The target is an SDR family NAD(P)-dependent oxidoreductase from Alphaproteobacteria.

Target sequence: MADRFKGKVVIVTGSASGIGEATARRFVAEGAKVVLVDRNKDTLEKVAKSLPADQVMACAVDVSESRAVDGMVTAVVDRFGRLDVIVNNAGVHAWGRPCFHH

Starting minibinder: MERIRVPLPDGFVGAVLTADGDRPRLRFVDRNGRPVRPTPSPEARVAFAFARRVLRVLAKRGLTRLFVAQSLPLAEALDEVDAFLSQ

The predicted pose of the binder on its target:
Amino acid sequence: MADRFKGKVVIVTGSASGIGEATARRFVAEGAKVVLVDRNKDTLEKVAKSLPADQVMACAVDVSESRAVDGMVTAVVDRFGRLDVIVNNAGVHAWGRPCFHH
Amino acid sequence: MERIRVPLPDGFVGAVLTADGDRPRLRFVDRNGRPVRPTPSPEARVAFAFARRVLRVLAKRGLTRLFVAQSLPLAEALDEVDAFLSQ
């Protein structure tokens, strides 16, 4: 019985593929509610559809867009009541690329 | 202000954010809970900027704790998250 993260809410960034997707699936399998965050909406929705709908939210978010992030956090708290953890995975994907200039 | 530990398996530092009512504080710590400087990679800066934005919104809702993990390999990351959440 995978209860380790029951009652916990976890954001996984970069969760549309690779290590981030695997991480998100492990948290779901161990009882967590998981918010899937990635810029690639189509791929993200495919991952979300493969998981229990009552345990996941897909959020296609550009982290440089404040209003979108605010809306996402509001929706997470409205739906799940809390947020406990961000697993920072998106930065690992883009090693050596300066694509997050401001 | 609550102190926060973020042990990471590869010597990566974690960040835990707390809010004390004025504004969120971001602390970077090593696996022993000691203060460290942030990881300098551009990818880490973007991810922590995202986490800081998230915490700012949570603080307006009265939610004051957020654990940020950067994790390779996967199994150790889940164990570290579990240890933090069991506090």
């Amino acid at each position: 019985m995978a209860d380790r993260f029951k009652g916990k809410v976890v954001i996984v960034t970069g969760s549309a593929s690779g290590i981030g997707e695997a991480t998100a699936r492990r948290f779901v399998a161990e009882g967590a509610k998981v918010v899937l965050v990635d810029r690639n909406k189509d791929t993200l929705e495919k991952v979300a559809k493969s998981l229990p709908a009552d345990q996941v939210m897909a959020c296609a978010v550009d982290v440089s867009e404040s209003r979108a992030v605010d809306g996402m956090v509001t929706a997470v708290v409205d739906r799940f009541g809390r947020l406990d953890v961000i697993v920072n995975n998106a930065g690992v994907h883009a090693w050596g690329r300066p694509c997050f200039h401001h | 202000m609550e102190r926060i530990r973020v042990p990471l398996p590869d010597g990566f530092v974690g960040a835990v954010l707390t809010a004390d009512g004025d504004r969120p504080r971001l602390r970077f710590v090593d696996r022993n809970g000691r203060p460290v400087r942030p990881t300098p990679s551009p990818e880490a800066r973007v991810a922590f900027a995202f986490a800081r934005r998230v915490l700012r919104v949570l603080a307006k809702r009265g939610l004051t704790r957020l654990f940020v993990a950067q994790s390779l390999p996967l199994a150790e990351a889940l164990d570290e998250v579990d240890a933090f959440l069991s506090q």

Every structure and binding outcome here comes from computation, not from experimental measurement.

## Step 1: L63I

What does the mutation L63I do to a binder loop residue that rests against target V77?

The design ranks better and becomes the baseline. I63 still touches V77, while binder S71 gains a hydrogen bond to target N89 and binder E43 leaves target G91. The local contacts do not explain the gain.

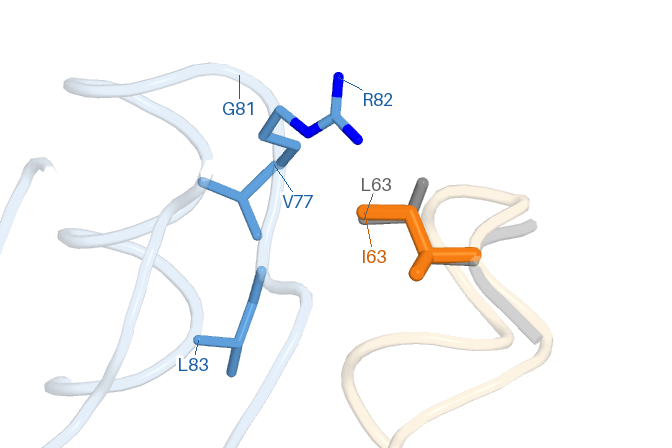
L63I near target V77, R82 and L83, with the old side chain gray, the new one orange and target residues blue. In every panel, a dashed line is a polar contact in that particular model; a bond that most other predictions lack is treated as absent in the text.

## Step 2: V46R, A69P, D79E

Binder V46, in helix 1, touches target W95. A69, in the binder's strand 3, makes backbone hydrogen bonds with target I86 and N88, and D79, in its helix 2, forms a salt bridge with target R4. How do V46R, A69P and D79E fare together?

They come out ahead in the prediction and are kept. The pose shifts, R46 has no steady contact, and E79 retains the bridge. P69, lacking an amide hydrogen, gives up the backbone bonds and lies against target V85 and V87. The new fit may offset the lost bonds, but no single mutation can be credited.

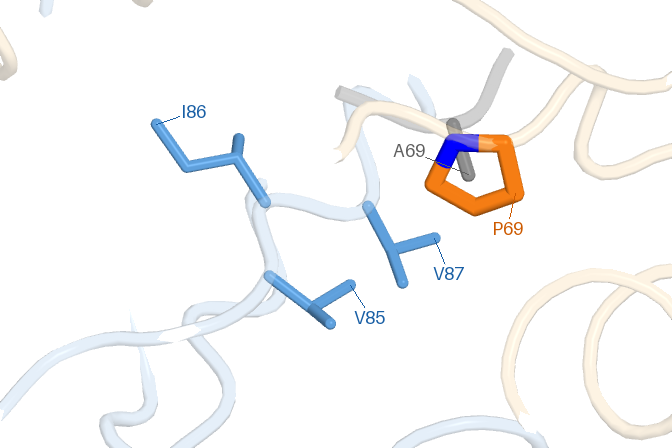
A69P beside target V85, I86 and V87.

## Step 3: R3E, L8M, V57N

Binder loop residues R3 and L8 graze target H101 and touch target W95, respectively, while V57 in helix 1 meets target D70 and V73. What follows from R3E, L8M and V57N?

The design ranks far worse, so the baseline stays. No reliable pose emerges to explain why, though a polar asparagine may suit target V73 poorly.

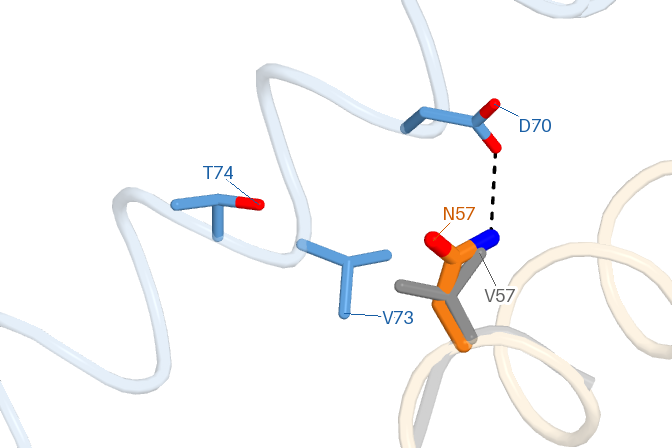
V57N with target D70, V73 and T74.

## Step 4: A77I

Binder A77, in helix 2, has no steady target partner. Does A77I make a difference?

It is predicted to boost binding and joins the baseline. I77 reaches target F27 and V87, probably filling hydrophobic space that alanine leaves open.

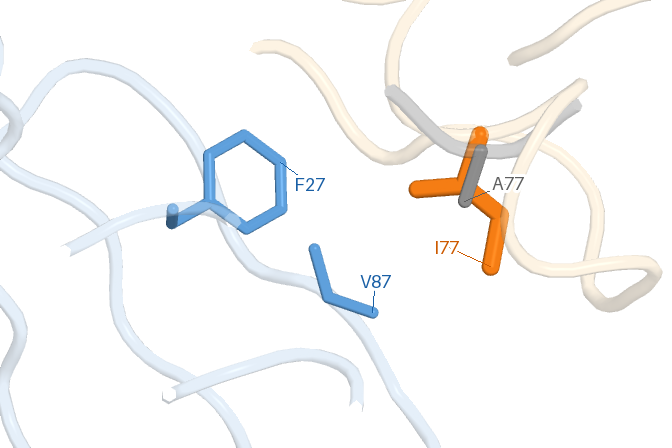
A77I with target F27 and V87.

## Step 5: F12V, L74T, A75E

Binder loop residue F12 touches target W95. In helix 2, L74 lies against target A22, T23 and R26, and binder A75 has no lasting contact. What happens with F12V, L74T and A75E?

The trio is predicted to stabilize the complex and is carried forward. T74 hydrogen-bonds to target T23, and E75 forms a salt bridge with target R26. V12 leaves target W95, which now pairs with the backbone of binder S71. Better polar matching plausibly helps, though the contributions cannot be separated.

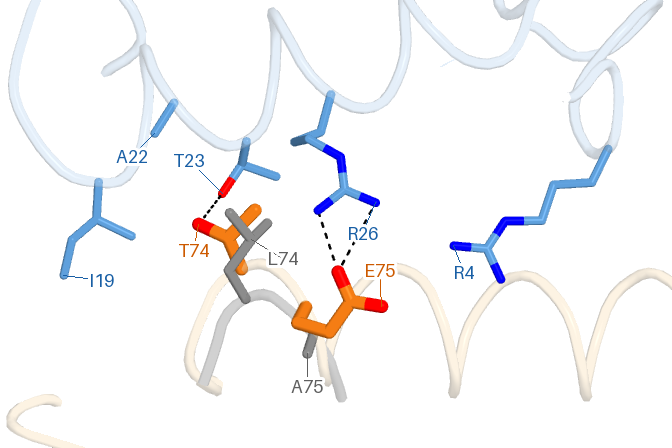
L74T and A75E near target A22, T23 and R26.

## Step 6: V57T

Binder V57 sits against target D70 and V73. What if V57T introduces a hydroxyl?

The ranking hardly moves, and valine stays. T57 hydrogen-bonds to target D70 and still touches V73. The bond may only repay the cost of taking the hydroxyl out of water.

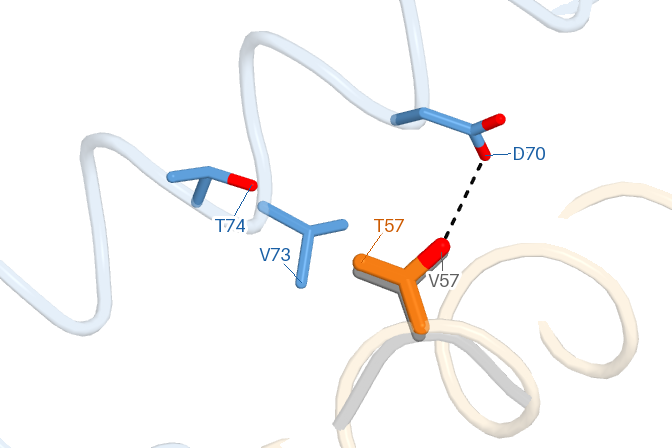
V57T beside target D70, V73 and T74.

## Step 7: L66V, V81A, D82A

Binder L66, in strand 3, contacts target L83, D84 and I86. In helix 2, binder V81 meets target F5, F27 and V85, and binder D82 forms a salt bridge with target R4. How does trimming them with L66V, V81A and D82A turn out?

It comes out behind in the prediction and is dropped. V66 trades target D84 for V85, A81 no longer reaches V85, and A82 cannot form the bridge. Reduced packing and the lost charge pair are likely costs.

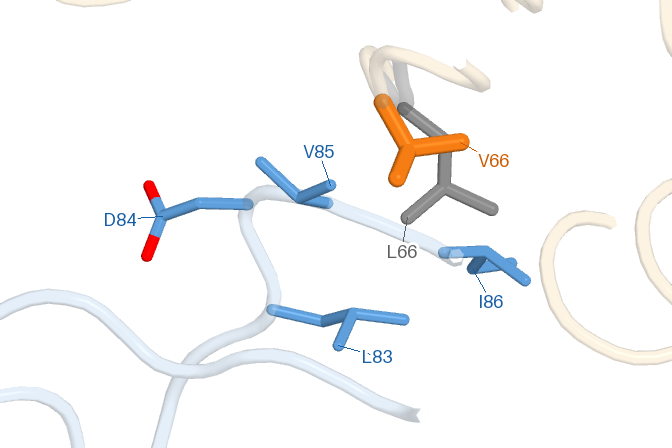
L66V alongside target L83, D84, V85 and I86.

## Step 8: A47H, R61N, L78F

In the binder's helix 1, A47 touches target W95, and R61 touches target V77 while pairing with D78. Binder L78, in helix 2, contacts target F5, R26 and F27. What do A47H, R61N and L78F bring?

They are predicted to diminish binding sharply and are not kept. H47 adds contact with target N88 and F78 with target T23, but N61 loses the salt bridge, and binder F48 leaves target W95. The missing bridge or crowding by the larger rings may outweigh the added contacts.

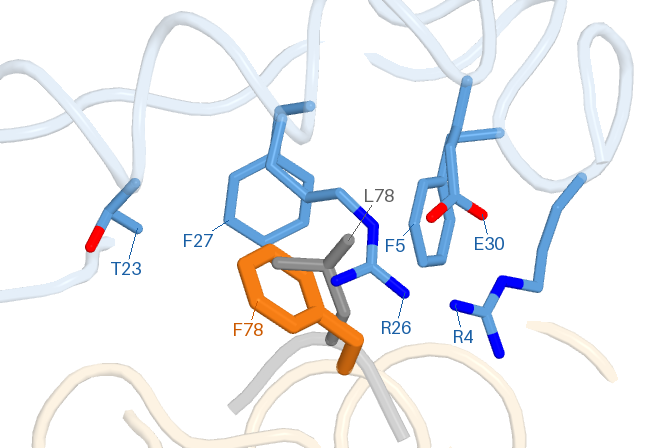
L78F among target F5, T23, R26 and F27.

## Step 9: F48L, A51G, R61M

Along the binder's helix 1, F48 rests on target W95, A51 grazes target I86, and R61 pairs with target D78. Where do F48L, A51G and R61M leave the design?

It ranks far worse, and the baseline holds. L48 and G51 keep the same partners, while M61 touches target T74 and V77 but makes no salt bridge. That loss echoes step 8, although glycine may also loosen the helix.

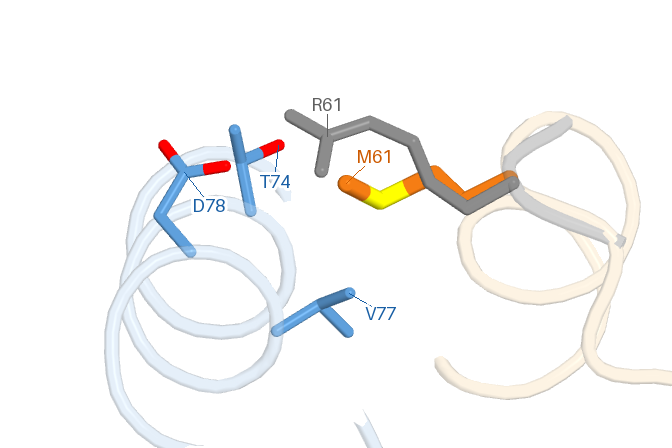
R61M near target T74, V77 and D78.

## Step 10: L85F

Binder L85, in helix 2, contacts target K8 and V85. What is the effect of an aromatic ring, through L85F?

Predicted binding is about the same, so leucine remains. F85 adds target D84, while binder F67 loses its packing against target V85, perhaps an even trade.

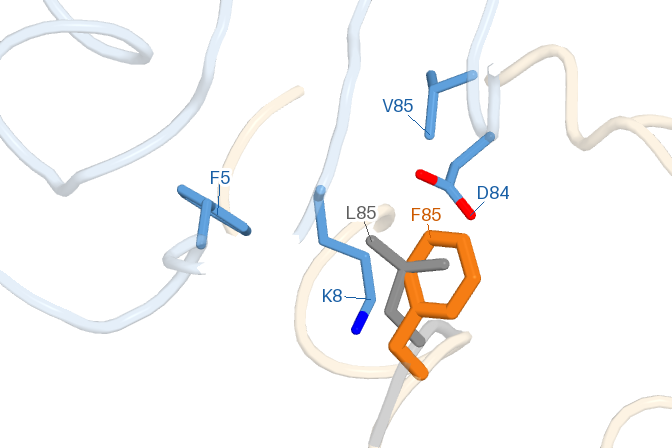
L85F with target K8, D84 and V85.

## Step 11: F67Y, S71D, L78K

Binder F67, in strand 3, pairs with the backbone of target D84 and I86. Binder loop residue S71 hydrogen-bonds to target W95, and L78 nestles against target F5, R26 and F27. How do F67Y, S71D and L78K compare?

The set is predicted to destabilize the complex greatly and is discarded. Y67 preserves the pairing, but D71 has no steady contact. K78 leaves target R26 and F27 for a salt bridge with E30, and binder T74 loses target T23 and R26. The new charge pair apparently cannot replace the lost packing and hydrogen bonds.

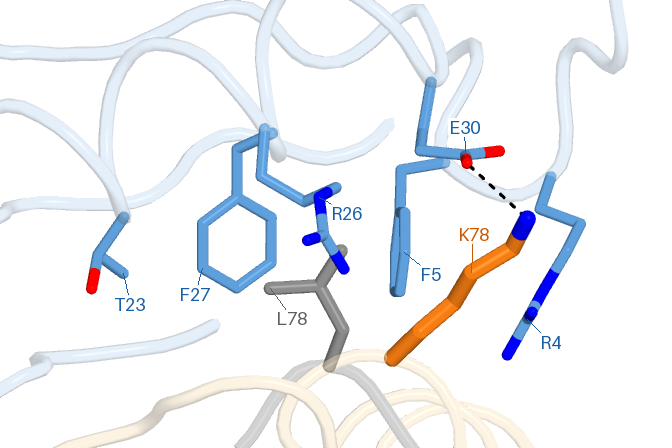
L78K amid target F5, R26, F27 and E30.

## Step 12: E2M, L72I, L85M

In the binder's loops, E2 hydrogen-bonds to target H101 and L72 brushes target R97. Binder L85 meets target K8 and V85. What comes of E2M, L72I and L85M?

The design ranks worse and is set aside. M2 loses target H101, I72 only skims target I19, and M85 retains just target K8. The missing hydrogen bond or the lost packing on target V85 could be responsible.

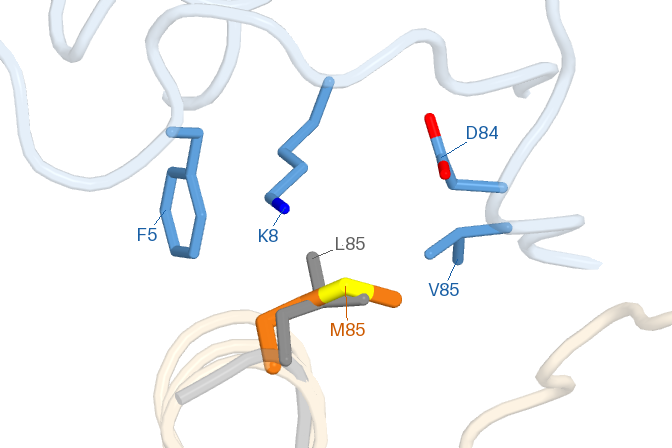
L85M near target K8, D84 and V85.

## Step 13: R3K

Binder R3 now touches target A94. Does R3K, which keeps the positive charge, matter?

It comes out roughly level in the prediction and is not adopted. K3 keeps that contact and hydrogen-bonds to the backbone of target N89 and G91. Such bonds may be worth little in a loop where water competes.

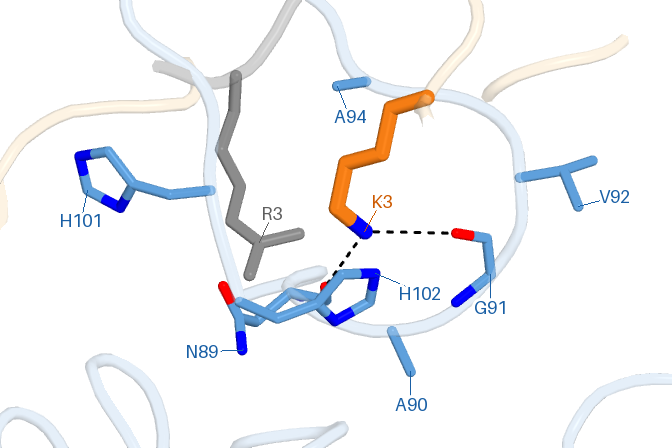
R3K near target N89, G91 and A94, with the old binder laid onto the new pose.

## Step 14: F50A

Binder F50, in helix 1, sits among target I11, T13, V63, V69, M72 and I86. What happens when F50A removes its ring?

The design falls far behind in the prediction, and phenylalanine stays. The pose shifts, and A50 touches only target W95. This lone mutation suggests that the ring anchors the binder in a largely hydrophobic pocket that a methyl group cannot fill.

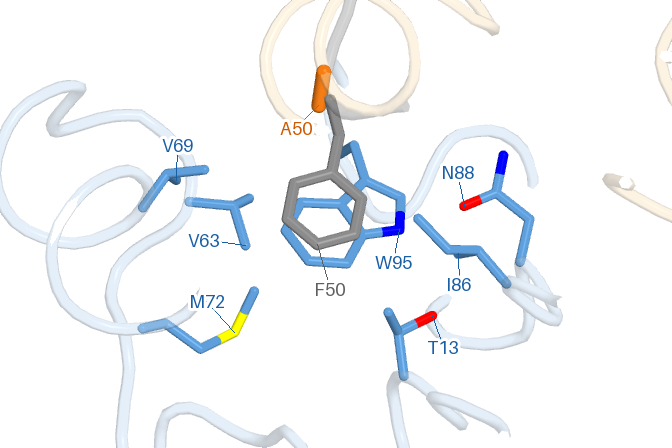
F50A with target T13, V63, V69, M72, I86 and W95.

## Step 15: L58W, E75R, I77V

Binder L58, in helix 1, contacts target V73 and L83. Binder E75 pairs with target R26, and I77 meets target F27 and V87. What do L58W, E75R and I77V do?

They are predicted to diminish binding and are left out. V77 keeps its partners, but W58 loses target L83, R75 loses its salt bridge, and the bridge from binder R61 to target D78 also breaks. Tryptophan may be too bulky, and arginine probably repels target R26.

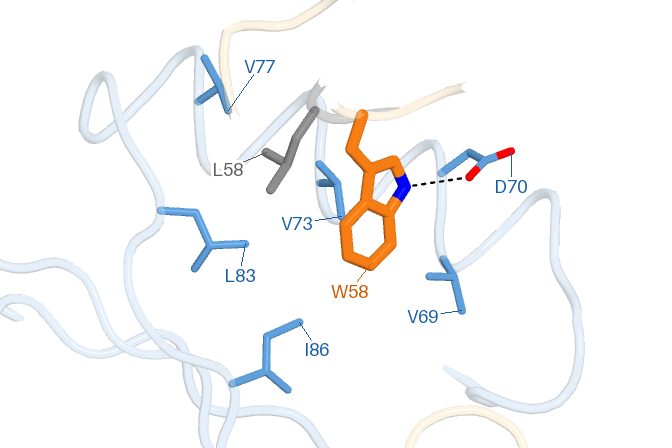
L58W beside target V73, V77 and L83.

## Step 16: R3Q

Binder R3 lies against target A94. What if R3Q removes its charge?

The ranking is essentially unchanged, and arginine remains. Q3 has no steady contact, which, together with R3K, suggests that this position contributes little.

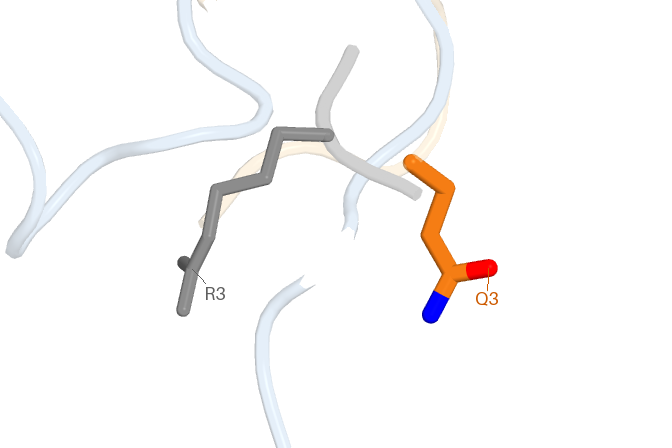
R3Q, with the old binder laid onto the new pose and no target residue close enough to draw.

## What this target wants

The best design comes from step 5 and ranks far better than the start, with a confidently predicted interface. It carries F12V, V46R, L63I, A69P, L74T, A75E, A77I and D79E.

Final sequence: MERIRVPLPDGVVGAVLTADGDRPRLRFVDRNGRPVRPTPSPEARRAFAFARRVLRVLAKRGITRLFVPQSLPTEEILEEVDAFLSQ

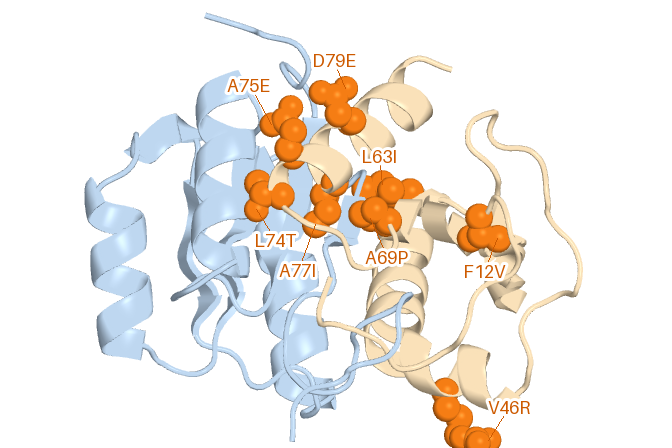
The final complex, with the target pale blue, the binder pale orange and side chains that differ from the start as orange spheres.

The predictions favor a hydrophobic center. Single mutations give the clearest support to phenylalanine at binder position 50, in the pocket around target V63, M72 and I86, and isoleucine at 77, against target F27 and V87. Binder V54, L58, I63, L66, L78 and V81 extend this surface with aliphatic side chains, while F67 pairs with the backbone of target D84 and I86.

Around that center, the predictions favor complementary polar groups: binder R53 and R61 facing target D70 and D78, binder E75 facing target R26, binder E79 and D82 facing target R4, and binder S71 and T74 bonding to target W95 and T23. The evidence here is less direct, resting on modelled contacts and grouped mutations.

Binder positions 3, 57 and 85 tolerate some substitutions without predicted gain. The predictions disfavor emptying the F50 pocket, and also combinations that break existing salt bridges while shrinking or enlarging well-fitted hydrophobic residues, or that put lysine at 78. Extra contacts alone do not ensure better predicted binding.